Tuning a nanobody against a PIN family protein

The target is a putative toxin-antitoxin system toxin component of the PIN family, from unclassified Candidatus Omnitrophota.

Target sequence: MKAAIDTNVIVSGLIKSPSCRKVIRALEKKEFVAVVSPAIISELVGVISRPKFKGAINQEIASKIVYALKSQALLVRPSVKIDAIKADPDDNMFLEAAITAKANVIVSMDKHLLALVTFRNIPIVLPEEFLKRLHRACR

Starting nanobody, numbered sequentially along the chain: QVQLVESGGGLVQAGDSLRLSCAASGRRSSFYIMGWFRQAPGKERERVASIFSDGSITDYADSVKGRFTISRDNAKRTLYLQMNTLKPEDTAVYYCAARDPGGPDYWGQGTQVTVSS

Computed backbone of the complex, before any changes:
Amino acid sequence: MKAAIDTNVIVSGLIKSPSCRKVIRALEKKEFVAVVSPAIISELVGVISRPKFKGAINQEIASKIVYALKSQALLVRPSVKIDAIKADPDDNMFLEAAITAKANVIVSMDKHLLALVTFRNIPIVLPEEFLKRLHRACR
Amino acid sequence: QVQLVESGGGLVQAGDSLRLSCAASGRRSSFYIMGWFRQAPGKERERVASIFSDGSITDYADSVKGRFTISRDNAKRTLYLQMNTLKPEDTAVYYCAARDPGGPDYWGQGTQVTVSS
């Protein structure tokens, strides 16, 4: 299963969200293939480096996740521009990566992404729904 | 289980209005998002509008913005679509859909809307 993971899911899992933490554990156990782009990795690194997050997250674990994404994820370089999210244009990069990689799912907690429900037959789901889909696929 | 039933479709003339309803029945479930989809003959199903359970975000396809309004009544477990200034290109089967955080997606059987010129 290929999944594009919104940075807010990774950050929330590093802080305290139980469902987002389970997504991080599934990534570490190689239970799915994360889809990333250079823009996605850059955003994640930038967000976890902000002073307000440095005290709230374990930097060693965060560095391990960034390393796992750089070394294990399916890296794509989208050439298509998507403008489906007007309210938060930076979120379009997850749509672009997902389309380019032919991802099975997009995982997010962002209401603007979730409001699309699906994008070109790719479901956009909460972390809890992703975990259920992942467990069904591993049967 | 959960069942979604659409109503309010019909045959109207261009410029007319229709109001679609979707009633949810069966097992109590908190749908965090509901939406209307439509499918015209020979075309892929497309999202028309969506709304969160708390009403915080509504989203519309560009083709219906300003003409259609989605709303929901959580007490009645009912989703609405007010369709104003209807055009022939709005002709389709309209489907209600709902998503539960821990469950599958639910779909209604659809209601036909036909707009004559």
């Amino acid at each position: 299963m290929k999944a594009a993971i919104d940075t807010n899911v990774i950050v929330s899992g590093l802080i305290k969200s139980p469902s987002c933490r389970k997504v991080i554990r599934a990534l570490e156990k190689k239970e799915f293939v994360a889809v990333v782009s250079p823009a996605i990795i850059s955003e994640l690194v930038g967000v976890i480096s902000r002073p307000k997050f440095k005290g709230a997250i374990n930097q060693e674990i965060a560095s391990k996740i960034v390393y796992a994404l750089k070394s294990q994820a399916l890296l794509v370089r989208p050439s298509v521009k998507i403008d489906a999210i007007k309210a938060d244009p930076d979120d379009n990069m997850f749509l672009e990566a997902a389309i380019t990689a032919k991802a099975n799912v997009i995982v997010s907690m962002d209401k603007h992404l979730l409001a699309l429900v699906t994008f070109r037959n790719i479901p956009i789901v909460l972390p809890e729904e992703f975990l259920k889909r992942l467990h069904r696929a591993c049967r | 289980q959960v069942q979604l039933v659409e109503s309010g479709g019909g045959l109207v003339q261009a410029g007319d209005s229709l109001r679609l309803s979707c009633a949810a029945s069966g097992r109590r479930s908190s749908f965090y998002i509901m939406g209307w989809f439509r499918q015209a003959p020979g075309k892929e199903r497309e999202r028309v509008a969506s709304i969160f359970s708390d009403g915080s975000i509504t989203d519309y396809a560009d083709s219906v913005k300003g003409r259609f309004t989605i709303s929901r009544d959580n007490a009645k477990r009912t989703l609405y679509l007010q369709m104003n200034t209807l055009k022939p290109e709005d002709t389709a089967v309209y489907y209600c859909a709902a998503r539960d955080p821990g469950g599958p997606d639910y779909w209604g059987q659809g209601t036909q809307v036909t707009v004559s010129s």

The structures and outcomes here are all computed predictions, and none has been measured.

Step 1. With the starting nanobody as the reference, what happens when its CDR2 takes I to S at position 57?

Result: Predicted affinity falls, so the reference stays. I57 rests against the target's K111 and H112, and the serine variant cannot be placed with confidence. Losing that nonpolar cover may be costly in this background.

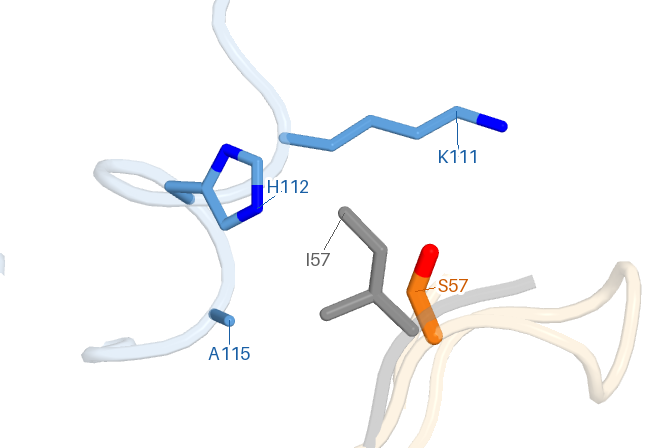
I to S at position 57 near the target's K111, H112 and A115, with the old side chain gray, the new one orange and target residues blue. Only one of the repeated predictions is pictured each time, with dashes for its possible hydrogen bonds; the text follows the consensus of the predictions, so the two can differ.

Step 2. What about Y to R at position 32 in CDR1, together with D to M at position 105 in CDR3?

Result: The pair scores far below the reference and is dropped. Y32 lies against the target's L126, while D105 only grazes its R133. Arginine may be a poor partner for leucine, but the variant has no reliable pose and the two effects cannot be separated.

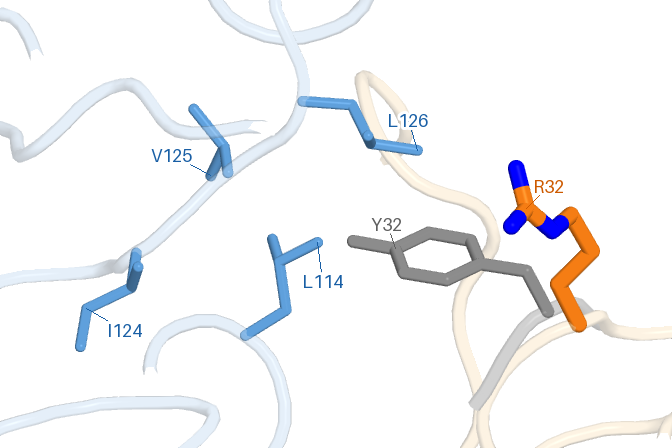
Y to R at position 32, overlaid on the reference pose near the target's L114, I124 and L126.

Step 3. How does the binder fare with Y to N at position 32, F to L at position 52 and D to L at position 105?

Result: It underperforms badly in silico, leaving the reference in place. Two aromatic rings go at once: Y32, which meets the target's L126, and F52 in CDR2, which covers its K111, L114 and A115. Smaller side chains may leave those surfaces bare, though the new arrangement is uncertain.

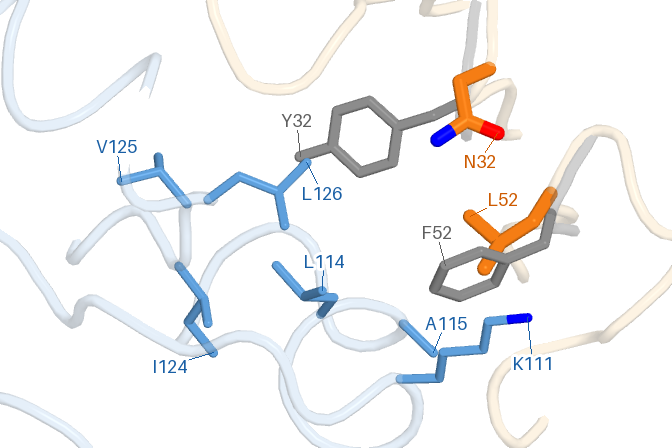
F to L at position 52 and Y to N at position 32, overlaid on the reference pose near the target's K111, A115 and L126.

Step 4. What does I to L at position 57 do?

Result: Predicted affinity is essentially unchanged, and the reference keeps isoleucine. Leucine touches the same target residues, K111 and H112, which suggests that the exact branching of the side chain matters little here.

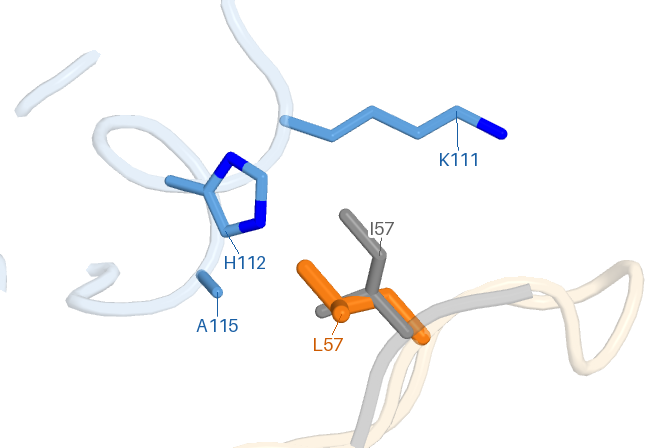
I to L at position 57 beside the target's K111, H112 and A115.

Step 5. What follows from F to Y at position 52, combined with P to K at position 101 in CDR3?

Result: The combination is predicted to destabilize the complex severely and is set aside. It adds a hydroxyl to the ring covering the target's L114 and A115, and puts a long, charged residue where proline meets the target's L126. Either could be responsible, and no dependable pose emerges.

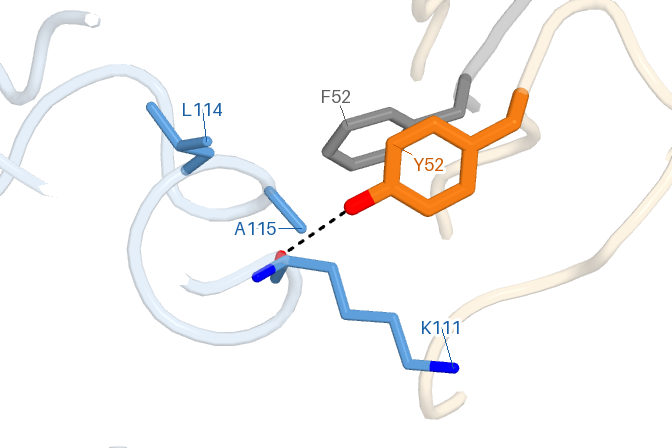
F to Y at position 52 near the target's K111, L114 and A115.

Step 6. What is the effect of R to F at position 99 in CDR3?

Result: Predicted affinity drops sharply, so arginine stays. R99 leans on the target's V117 and hydrogen-bonds to the backbone of V117 and I124, despite the nearby positive charge of the target's R133. The variant has no convincing pose. Phenylalanine's side chain cannot make those bonds, which probably outweighs any relief from repulsion.

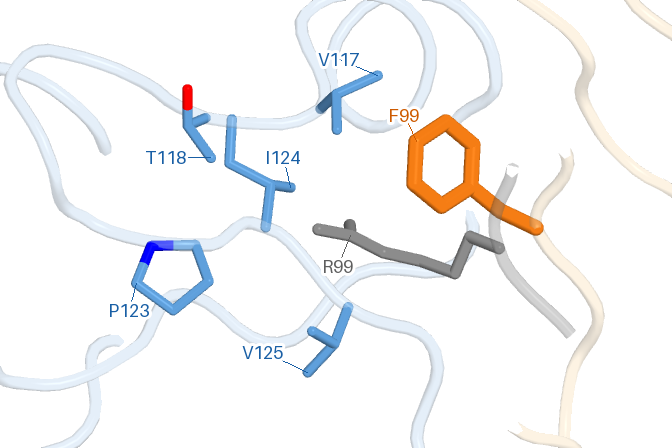
R to F at position 99 near the target's V117, T118 and I124.

Step 7. What comes of Y to S at position 32, S to T at position 50 and D to G at position 54?

Result: This variant scores well below the reference and is discarded. Y32 loses the ring that meets the target's L126, and position 54 loses the charge that pairs with its K111. Threonine could also crowd the spot where S50 hydrogen-bonds to the backbone of the target's A115. With the pose unresolved, each is only a possible cause.

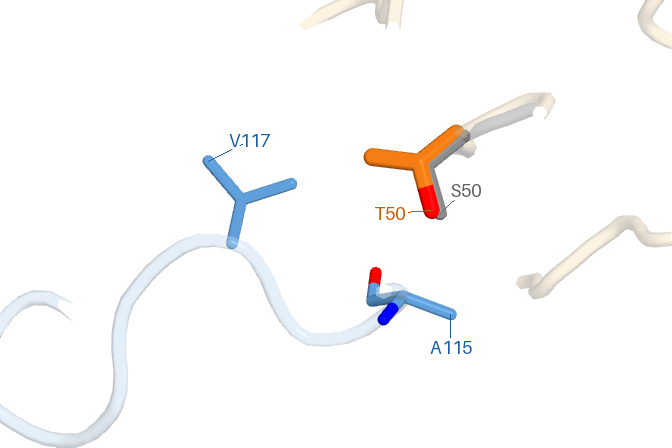
S to T at position 50, overlaid on the reference pose near the target's A115 and V117.

Step 8. How about I to Y at position 33 in CDR1, with D to G at position 100 and G to L at position 102 in CDR3?

Result: Predicted affinity is much lower, and none is kept. I33 sits against the target's A115 and V117, where tyrosine may be too bulky. D100 hardly reaches the target's E129, while the backbone of G102 hydrogen-bonds to its K132. Moving a glycine could also reshape CDR3, but the model offers no trustworthy placement.

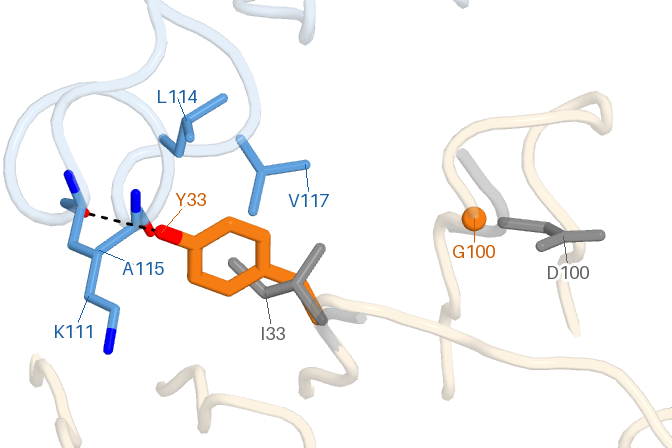
I to Y at position 33 and D to G at position 100, with the target's L114, A115 and V117.

Step 9. What happens with F to Q at position 52 and G to R at position 102?

Result: The pair heavily underperforms the reference in silico and is dropped. Polar glutamine replaces the ring over the target's L114 and A115, and arginine brings positive charge near its K132. Both are plausible liabilities, although the pose is too uncertain to tell.

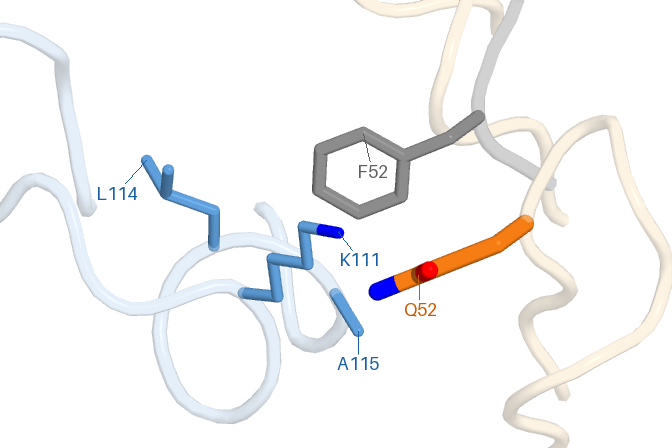
F to Q at position 52 near the target's K111, L114 and A115.

Step 10. What about S to L at position 50, I to S at position 57 and G to D at position 102?

Result: Together they are predicted to destabilize the complex greatly, so the reference stands. Leucine lacks the hydroxyl that S50 offers to the target's A115 backbone, and serine at 57 already scored lower alone. Aspartate might be repelled by the target's E128 and E129, though the variant has no settled pose.

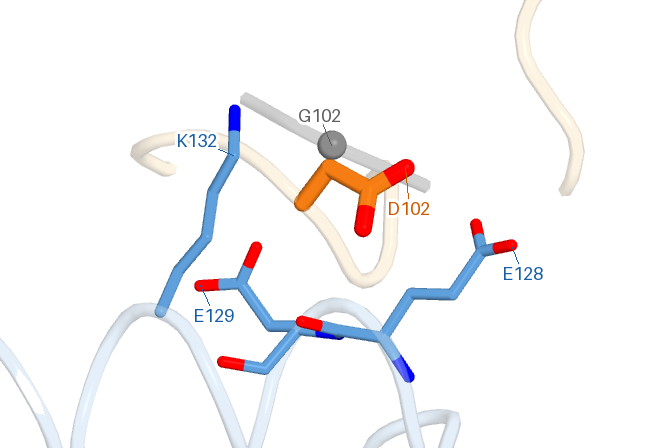
G to D at position 102, overlaid on the reference pose near the target's E128, E129 and K132.

Step 11. How does the binder respond to G to S at position 102 and D to L at position 105?

Result: Predicted affinity rises, and this variant becomes the reference. S102 preserves the backbone hydrogen bond to the target's K132. Where D105 only brushed the target's R133, L105 settles against its V117. That hydrophobic pairing is an appealing explanation, but neither substitution is tested alone.

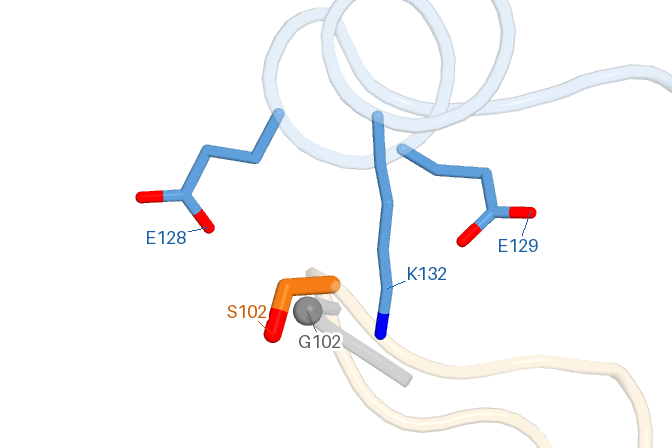
G to S at position 102 near the target's E128, E129 and K132.

Step 12. What does D to E at position 100 do?

Result: It scores above the reference and is carried forward. Neither side chain holds a steady contact with the target. However, the backbone of the binder's G103 gains a hydrogen bond to the target's E129, so the longer side chain may act indirectly through the shape of CDR3.

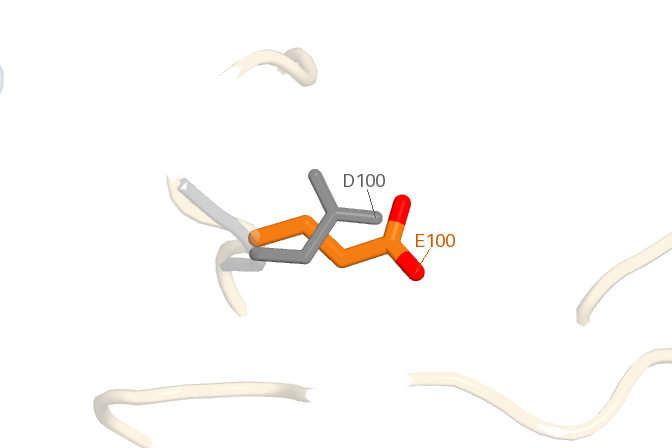
D to E at position 100, with no target residue close enough to draw.

Step 13. What follows from Y to T at position 32 and S to A at position 50?

Result: Predicted affinity falls steeply, and both are discarded. Y32 now touches the target's L114 as well as L126, a span threonine is unlikely to cover. Alanine also gives up the hydrogen bond to the target's A115 backbone. No reliable pose shows which loss matters more.

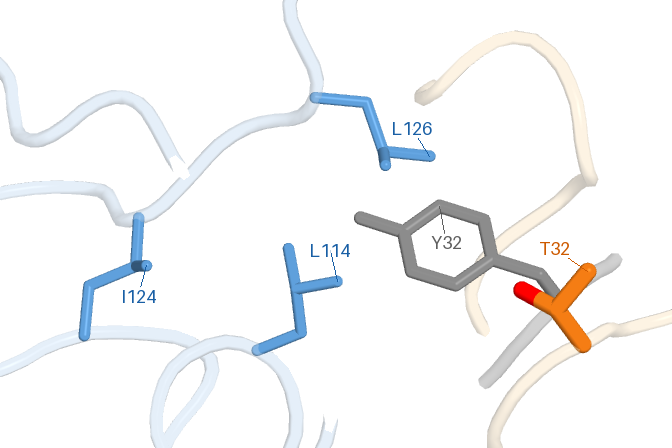
Y to T at position 32 near the target's L114, I124 and L126.

Step 14. What is the effect of P to L at position 101?

Result: The variant scores far below the reference, which keeps proline. P101 rests on the target's L126 and shares a backbone hydrogen bond with its E129. The leucine variant cannot be confidently placed, perhaps because the larger side chain does not fit this part of the loop.

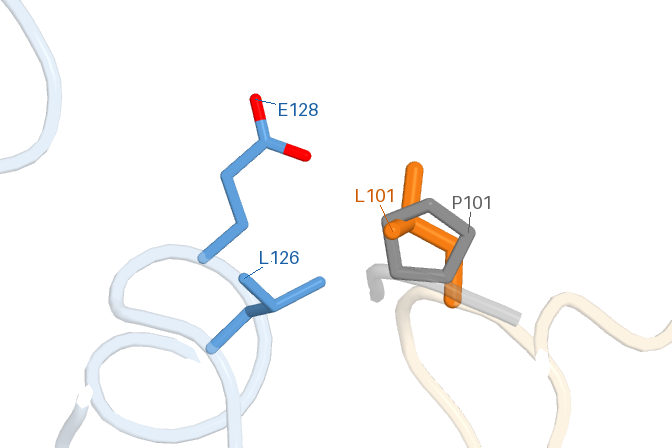
P to L at position 101 near the target's L126 and E128.

Step 15. What comes of S to V at position 30 in CDR1, I to S at position 57 and P to S at position 101?

Result: The trio outperforms the reference in silico and replaces it. Position 30 has no lasting target contact either way. S57 leaves the target's H112 but still touches K111 and hydrogen-bonds to it, while the binder's S56 loses its own bond to K111. S101 trades proline's contacts for a hydrogen bond to the target's E128.

Elsewhere, the binder's F37 reaches the target's T118, its R47 and D59 meet the target's A115, and S102 lets go of the target's K132. Serine at 57 scored lower in step 1, so its effect may depend on the surrounding sequence, or the other substitutions may outweigh it.

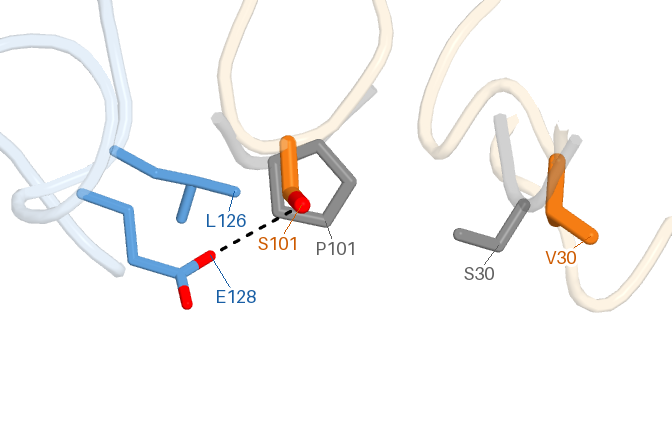
P to S at position 101 and S to V at position 30, with the target's L126 and E128.

Step 16. How about R to G at position 99 and S to A at position 101?

Result: Predicted affinity is far lower, so the reference holds. Glycine removes the side chain that hydrogen-bonds to the target's backbone at V117 and I124, and alanine removes the hydroxyl that meets its E128. The pose is uncertain, but the outcome agrees with step 6 in suggesting that R99 helps.

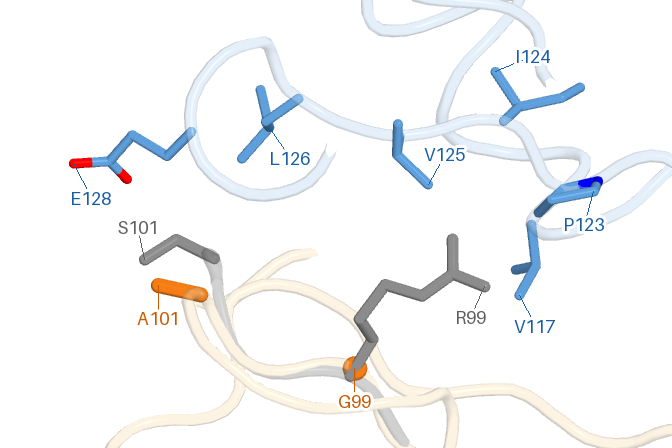
S to A at position 101 and R to G at position 99, overlaid on the reference pose near the target's V117, I124 and E128.

Step 17. What happens with G to D at position 55 in CDR2 and P to R at position 104 in CDR3?

Result: The pair is predicted to stabilize the complex and becomes the reference. Neither original residue has a steady target contact, and nor does R104, but D55 forms a salt bridge with the target's K111.

The pose also shifts. The binder's I33 moves from the target's V117 onto K111 and L114, its F37 exchanges T118 for L116, and its Y32 leaves L126. The added charge pairing plausibly helps, though it cannot be separated from R104 or the shift.

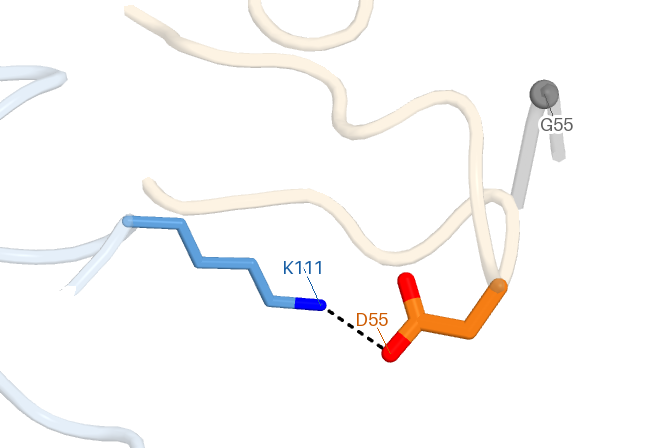
G to D at position 55 beside the target's K111, with the old binder overlaid on the new pose.

Step 18. What does F to M at position 52 do?

Result: Predicted affinity falls a long way, so phenylalanine stays. F52 covers the target's K111, H112 and A115, whereas methionine reaches only K111. The binder's D54 also stops nestling against K111, and a regained hydrogen bond from R99 to the target's I124 backbone does not compensate. A flexible chain appears to be a poor stand-in for a broad, flat ring.

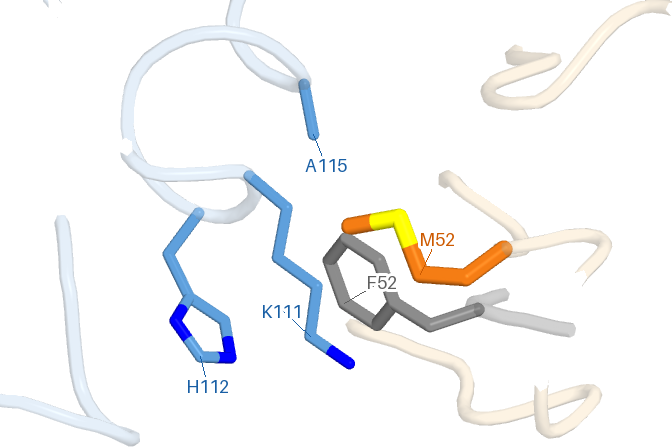
F to M at position 52 near the target's K111, H112 and A115.

The best design comes from step 17 and carries the substitutions from steps 11, 12, 15 and 17. It scores far above the starting nanobody, with a confidently predicted interface.

Final sequence: QVQLVESGGGLVQAGDSLRLSCAASGRRSVFYIMGWFRQAPGKERERVASIFSDDSSTDYADSVKGRFTISRDNAKRTLYLQMNTLKPEDTAVYYCAARESSGRLYWGQGTQVTVSS

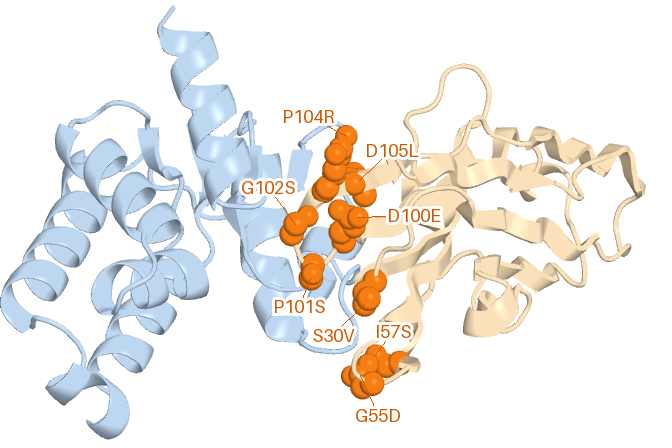
The final complex, with the target pale blue, the binder pale orange and side chains that differ from the start shown as orange spheres.

The predictions favor a binder that covers the target's helical stretch from K111 to L116 and the adjoining V117. On the binder, that means phenylalanine at 52, a compact hydrophobic residue such as isoleucine at 33, and acidic residues at 54 and 55 to pair with the target's K111. Nonpolar F37, L105 and W107 gather around the target's V117. The framework adds polar contacts, though these are untested by substitution: E44 to the target's N121, R47 to its A84 backbone and D62 to its K86.

In CDR3, the predictions favor arginine at 99, although its backbone contacts vary with the pose, glutamate over aspartate at 100, and proline or serine at 101. They argue against replacing F52, removing R99 or putting leucine at 101. Variants that replace Y32 or S50 also score poorly, but always alongside other substitutions, so keeping those two is a precaution.